The binder covers a two-part surface on a thioesterase domain-containing protein from Myxococcota: a β-strand whose backbone is available for pairing, and a neighbouring helix bearing both hydrophobic and charged side chains. All structures and outcomes here are computed from models of that interface, not measured.

Target sequence: MPLGMPFRSIQHVYFDDLDALNILHNVRYLLFSERARGELFNALGFRWEDDLATNPDKYHVVAEHQIRYLAPVRGEGELTVEIEPVHLGTSSAILSARVKSMHGDVVHAEGTTRLVRLDPTTNKPCSWSDRFRNAFGPLVRKKA

Starting minibinder, 65 residues: SPPPKIKVEKNKADVIFFDEKGEEVVRIVAKLKDGILSATAKIAQPESLDKLKEHMKFAQNLAQQ

A model of the two together, with the target as the first chain:
Amino acid sequence: MPLGMPFRSIQHVYFDDLDALNILHNVRYLLFSERARGELFNALGFRWEDDLATNPDKYHVVAEHQIRYLAPVRGEGELTVEIEPVHLGTSSAILSARVKSMHGDVVHAEGTTRLVRLDPTTNKPCSWSDRFRNAFGPLVRKKA
Amino acid sequence: SPPPKIKVEKNKADVIFFDEKGEEVVRIVAKLKDGILSATAKIAQPESLDKLKEHMKFAQNLAQQ
Repeated sequence: MPLGMPFRSIQHVYFDDLDALNILHNVRYLLFSERARGELFNALGFRWEDDLATNPDKYHVVAEHQIRYLAPVRGEGELTVEIEPVHLGTSSAILSARVKSMHGDVVHAEGTTRLVRLDPTTNKPCSWSDRFRNAFGPLVRKKA
Repeated sequence: SPPPKIKVEKNKADVIFFDEKGEEVVRIVAKLKDGILSATAKIAQPESLDKLKEHMKFAQNLAQQ
């Protein structure tokens, strides 16, 4: 059964996520996106807790993060984070993310994260495993 | 540690942060365009989310001056 896209994660905004104006700190959008990505990878079978022999693709870094802040989140509550693969290269992968209101109509932020798989012995880019390509590749968003 | 390399233009800041050895850690480009604040972080070395937060906030503040 293929995993549905976009992948949805519910995140909770707590009092300490808010600034003195009762507005969500901009950096918290990055945290929410990272958590949603972790949930997606777990759902695909690429678990953080597995060792490198089991999940060699876990040895990757965020090479680029881009975000646009479209509408502030005010106060505590829940948000929906939607993430979707948008590109898979030889050693790189790009996911888009949107942070939305729970009732669906407001997009608070949107952005992308670029991952680069590294060889743990050289710390240079290397190719994703075939297992990762076979799981991640079919989810990449197709153009209309 | 070495000071960041900073280039500021109207509604834009381009900032490079260095480690204690003078090697690039992250480069952040922040922009304010049509009322929308955006930021891109190109990460050359792993850093904690807290440090990335501080670096992005620094660049965003410069872009809004």

The binder's fourth strand runs along the target strand, with L37, A39, A41 and I43 making backbone hydrogen bonds to target Y69, I67, H65 and A63, respectively. From the binder's helix, L49 rests on target L31 and K53 on target V27.

Each candidate is made from the working design, the best so far, and compared with it. Mutations are always in the binder, and target residues are labelled as such.

The first candidate is S38→Y/A41→N/K42→M. In the starting design, S38 lies against target R68, A41 pairs with target H65, and K42 touches target E64. Predicted engagement of the target wanes. No reliable bound structure emerges, so the new contacts are unknown. Added bulk along the pairing strand may be the trouble, but the three mutations cannot be judged separately.

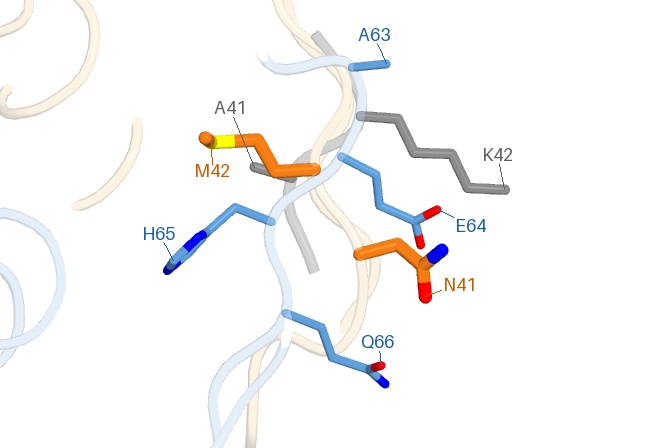
K42→M and A41→N are laid onto the earlier pose near target E64 and H65, with old side chains gray, new ones orange and target residues blue. Each close-up shows one of several predicted models, with close polar atoms joined by dashes; a bond that most other predictions lack is treated as absent in the text.

I36→T/A41→K/K42→I changes the isoleucine resting on target L70, along with the same two partners of target H65 and E64. The bottom line is poorer predicted binding, and the starting design stays. The model cannot place this variant with confidence. Possibly lysine is too long for position 41, or threonine offers the target's leucine too little hydrophobic surface.

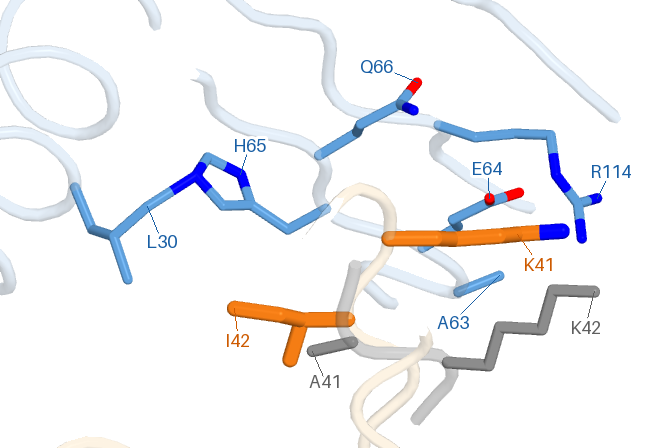
K42→I and A41→K are overlaid on the earlier pose beside target L30, E64, H65 and R114.

A41→G/K42→Q/K53→R again alters the partners of target H65 and E64, and adds the helix lysine that sits on target V27. Under this variant, interaction with the target is expected to be favoured, and all three mutations enter the working design.

G41 keeps the backbone bond, Q42 hydrogen-bonds to target E64, and I43 now touches that glutamate too. R53 spans target V27 and L30 and forms a salt bridge with target E34, while L49 leaves target L31. The new polar bonds plausibly help, though this comparison credits only the combination.

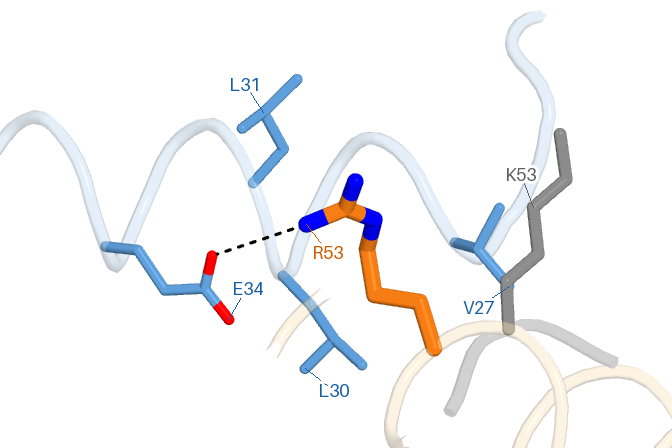
K53→R is shown with target V27, L30, L31 and E34.

L37→F/A39→Q replaces two residues that pair with the target backbone, at Y69 and I67 respectively. The leucine also leans on that tyrosine. For the complex, this is predicted to be a strongly affinity-reducing change. No dependable arrangement is found, and one reading is that the larger side chains hold the two strands too far apart to pair.

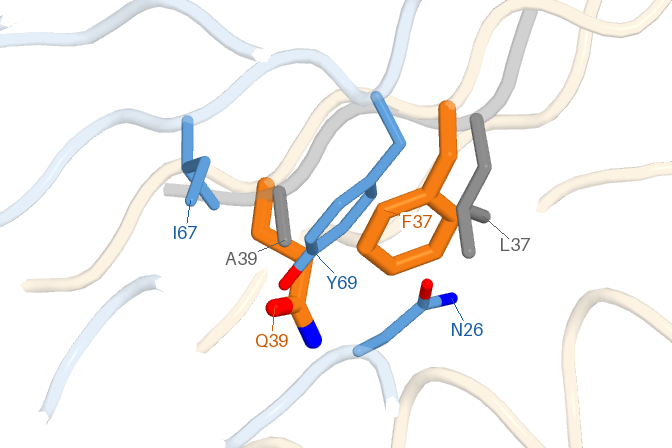
L37→F and A39→Q are placed on the earlier pose near target N26, I67 and Y69.

Q42→K restores the starting lysine in place of the glutamine bonded to target E64. Modelled engagement falls sharply, leaving no trustworthy complex. Because this mutation stands alone, it shows that glutamine matters in this background. Lysine beside glutamate looks attractive on charge, but the shorter, neutral amide may offer better hydrogen-bond geometry.

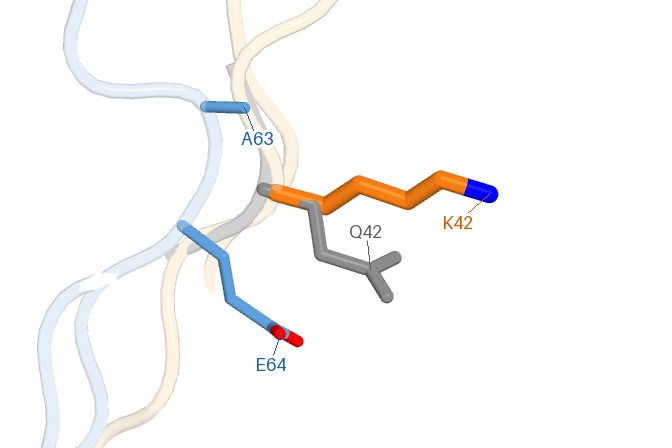
Q42→K is superimposed on the earlier pose beside target A63 and E64.

A39→T/M56→E changes the alanine paired with target I67 and a helix methionine lying on target L30. The upshot is poorer computed binding. The variant's placement is uncertain, but a carboxylate against leucine would give up water with little in return, and threonine's branch may crowd the strand.

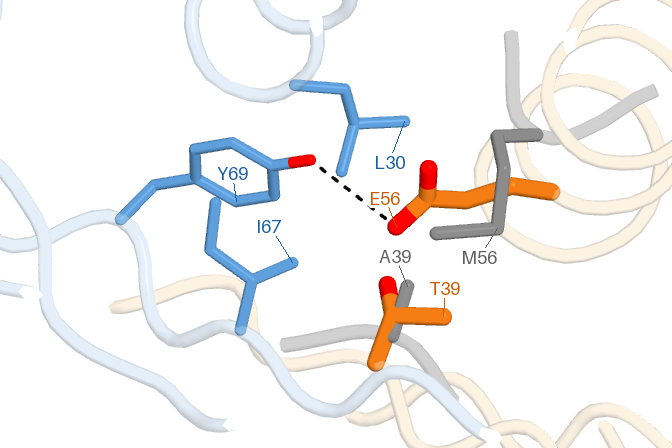
A39→T and M56→E appear with target L30, I67 and Y69.

L37→K/Q42→V/R53→V involves three sites: L37 on target Y69, Q42 on target E64, and R53 across target V27, L30 and E34. Interaction is predicted to be heavily disfavoured, and the model settles on no clear binding mode. Valine side chains can form neither the hydrogen bond nor the salt bridge, and lysine brings charge to a hydrophobic contact, so any of the three could contribute.

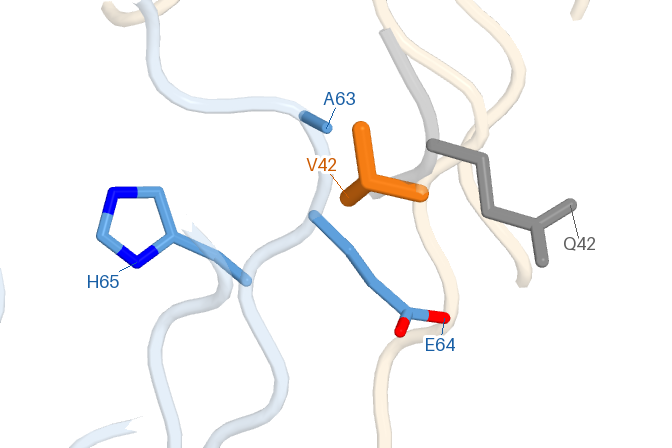
Q42→V is laid onto the earlier pose near target A63, E64 and H65.

T40→S removes a methyl group from the threonine that nestles against target E64 and Q66. In the modelled complex, this change greatly reduces affinity, and no convincing structure remains. The methyl may supply useful packing, and β-branched threonine also favours strand geometry more than serine does. A chemically conservative mutation need not have a small effect.

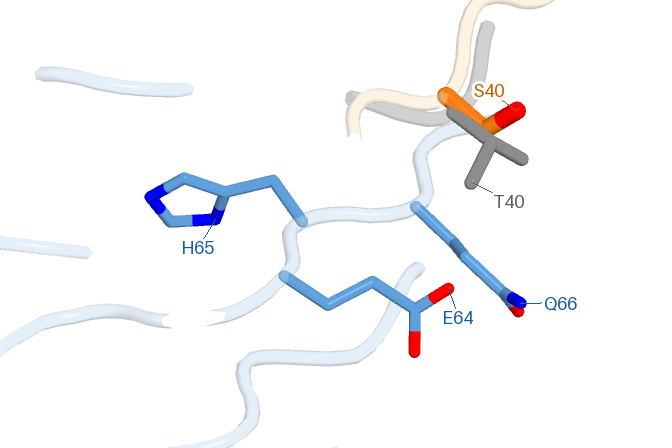
T40→S is overlaid on the earlier pose with target E64, H65 and Q66.

I36→F/L49→H puts rings in place of two aliphatic side chains. I36 touches target L70, and in this working design L49 touches target E34. Predicted engagement drops steeply. Without a reliable complex the cause stays open, though flat rings may fit poorly where branched chains sat.

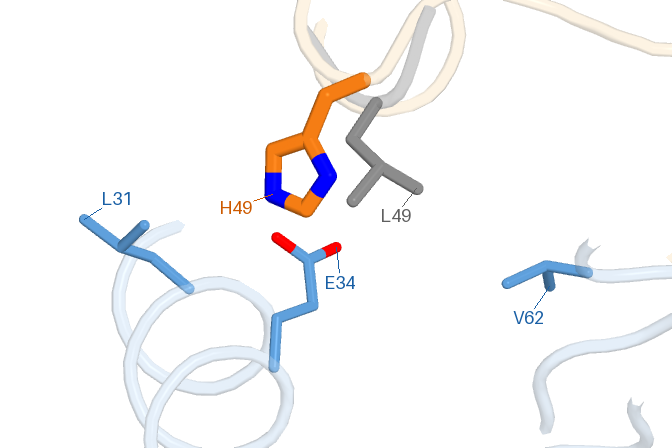
L49→H is placed on the earlier pose among target L31, E34 and V62.

L37→Y/G41→K enlarges the residues paired with target Y69 and H65. The net result is much poorer predicted binding, with the binder's position unresolved. This candidate and the earlier one with lysine at 41 both lose, which suggests limited room there, although neither tests that lysine alone.

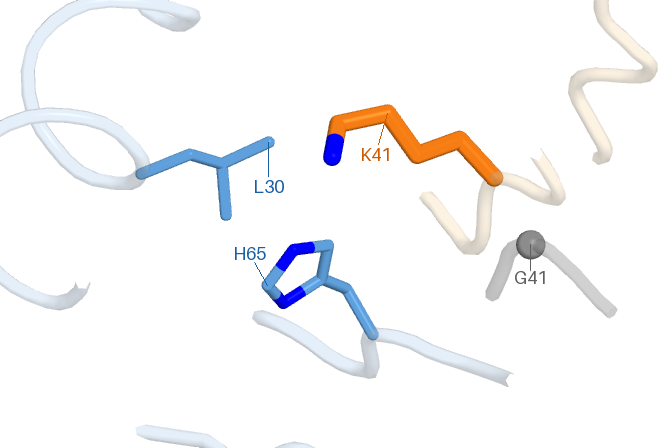
G41→K is shown beside target L30 and H65.

P46→L/K57→V exchanges a loop proline touching target V61 and a helix lysine touching target V27. Under this variant, the computed interaction is strongly disfavoured. There are no dependable contacts to explain it. The cost could lie within the binder, since proline restrains a loop and valine is a poor helix former.

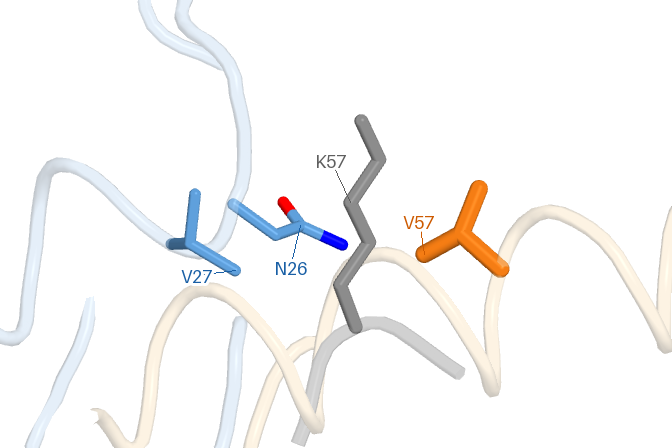
K57→V is superimposed on the earlier pose near target N26 and V27.

R53→M replaces the arginine that lies over target V27 and L30 and makes the salt bridge to target E34. For the complex, this is predicted to be a strongly affinity-enhancing change, and M53 joins the working design.

Methionine keeps only the contact with target V27, while L49 returns to target L31. A flexible, uncharged side chain probably suits this hydrophobic patch and may let the helix seat better. An exposed salt bridge can be worth less than it appears, because both partners already interact well with water.

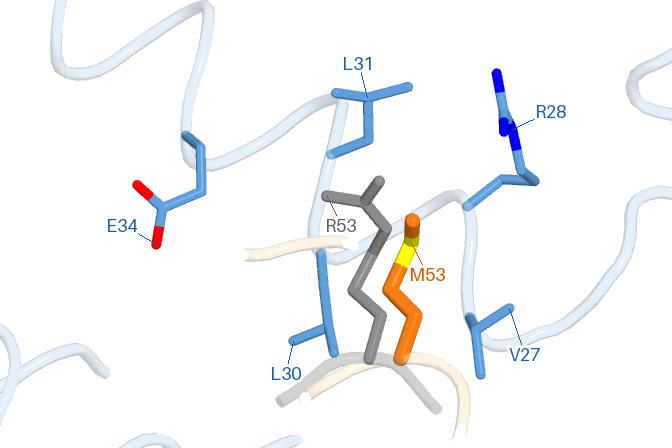
R53→M appears with target V27, R28, L30, L31 and E34.

I36→L/A39→R/L52→Y alters the contact with target L70, the residue paired with target I67, and a helix leucine against target H65. Engagement wanes greatly in the prediction, which yields no credible complex. Arginine in an alanine's space is a natural suspect, but the other two mutations may share the blame.

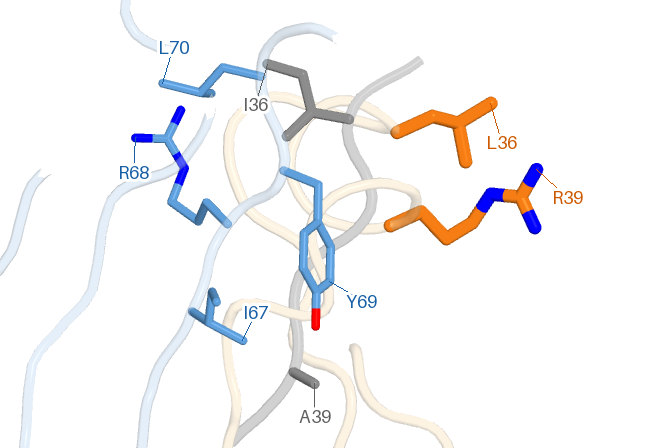
I36→L and A39→R are laid onto the earlier pose along target I67, R68, Y69 and L70.

A39→V/P46→T changes the same partner of target I67 together with the proline on target V61. The bottom line is far poorer modelled binding.

V39 keeps its backbone bond, but T46 makes no lasting contact with the target. Elsewhere, S38 loses target R68, and Q60 loses both its hydrogen bond and its packing with target Y69. Valine may nudge this end of the interface apart, or the altered loop may shift the helix. Either way, the losses reach beyond the mutated residues.

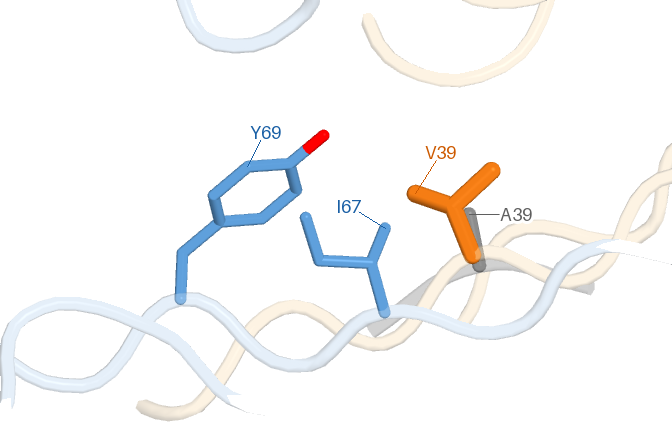
A39→V is shown next to target I67 and Y69.

L37→M/P46→G substitutes more flexible residues for the leucine on target Y69 and the proline on target V61. Interaction is expected to be markedly disfavoured. No well-defined complex is obtained, perhaps because a looser loop and side chain cost more to order on binding.

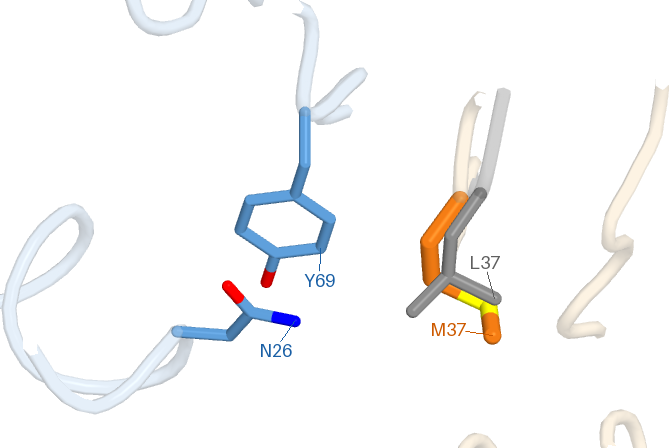
L37→M is overlaid on the earlier pose beside target N26 and Y69.

S38→T/A39→G/G41→E rewrites the strand where it meets target R68, I67 and H65. The model treats this as a severely affinity-reducing change and cannot position the binder reliably. Glycine at 39 may loosen the strand, while glutamate brings bulk and charge to a position that appears tight.

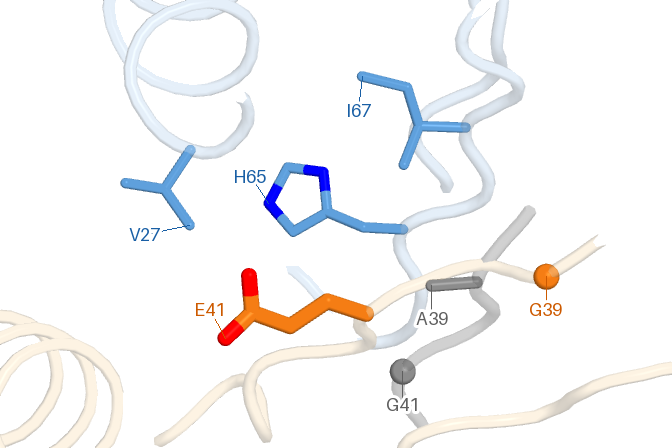
G41→E and A39→G are placed on the earlier pose near target V27, H65 and I67.

G41→A/K57→E returns alanine to the position paired with target H65 and reverses the charge of a lysine that now only grazes target V27. Predicted engagement intensifies, and both mutations are carried forward.

A41 retains the backbone bond, and E57 brushes target H25 and V27. Q60 gains a hydrogen bond to target N26, while P46 loses its contact with target V61. Alanine may steady the strand better than glycine, and glutamate may adjust how the helix sits, but their contributions are not separated.

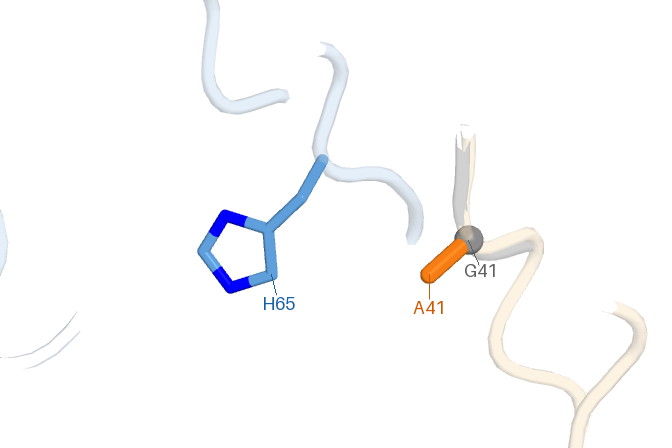
G41→A is shown with target H65.

A41→S/L52→E/M53→F changes the alanine paired with target H65, a leucine just within reach of that histidine, and the methionine on target V27. The result is much poorer predicted binding, so the working design stands. With no secure structure to inspect, the possible causes include a charge that disrupts helix packing, a ring too rigid for methionine's place, and an unsatisfied hydroxyl at 41.

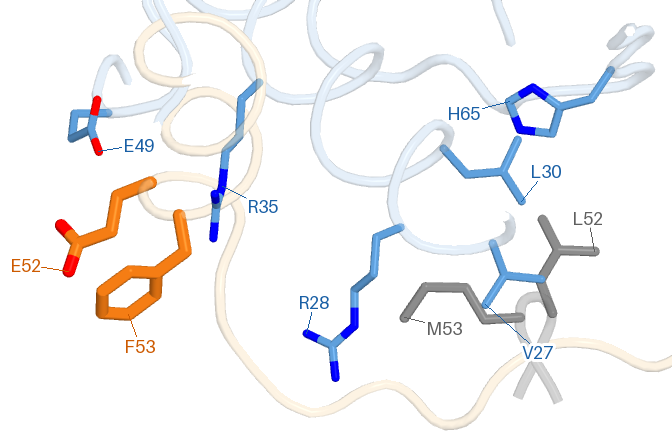
M53→F and L52→E are superimposed on the earlier pose near target V27, R28, L30 and H65.

The best design overall is therefore the one reached with G41→A/K57→E. It differs from the start by K42→Q/K53→M/K57→E, has a confidently modelled interface, and is predicted to bind far better.

Final sequence: SPPPKIKVEKNKADVIFFDEKGEEVVRIVAKLKDGILSATAQIAQPESLDKLMEHMEFAQNLAQQ

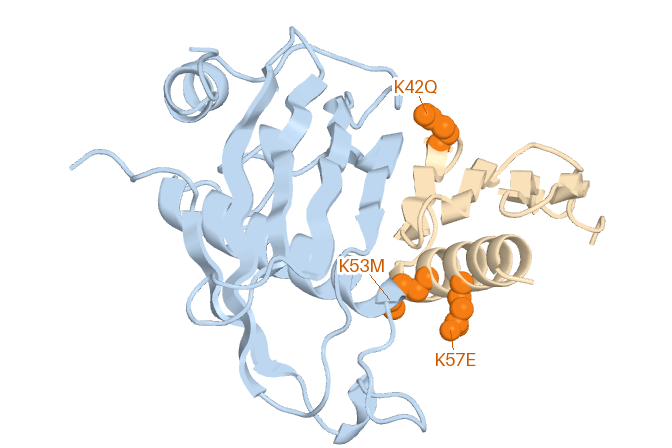
The whole final complex shows the target in pale blue and the binder in pale orange, with side chains that differ from the start as orange spheres.

The predictions favour a binder that pairs its strand with target Y69, I67, H65 and A63 through positions 37, 39, 41 and 43. Although these are backbone bonds, the side chains appear to matter: the best design has leucine at 37, alanine at 39 and 41, and isoleucine at 43. Between them, single mutations support threonine over serine at 40, against target E64 and Q66, and glutamine over lysine at 42, bonded to target E64. I36 and S38 complete the strand's contacts on target L70 and R68.

On the binder's helix, the models favour nonaromatic hydrophobic side chains at 49, 53 and 56, covering target L31, V27 and L30, with the clearest evidence for methionine over arginine at 53. Q60 adds hydrogen bonds to target N26 and Y69, and glutamate is accommodated at the rim position 57.

The predictions discourage anything larger than alanine at 39 or 41, glycine at 39, acidic residues at 52 or 56, and replacement of I36, L37 or P46. These cautions all come from candidates with several mutations, so each is less certain than the preferences at 40, 42 and 53.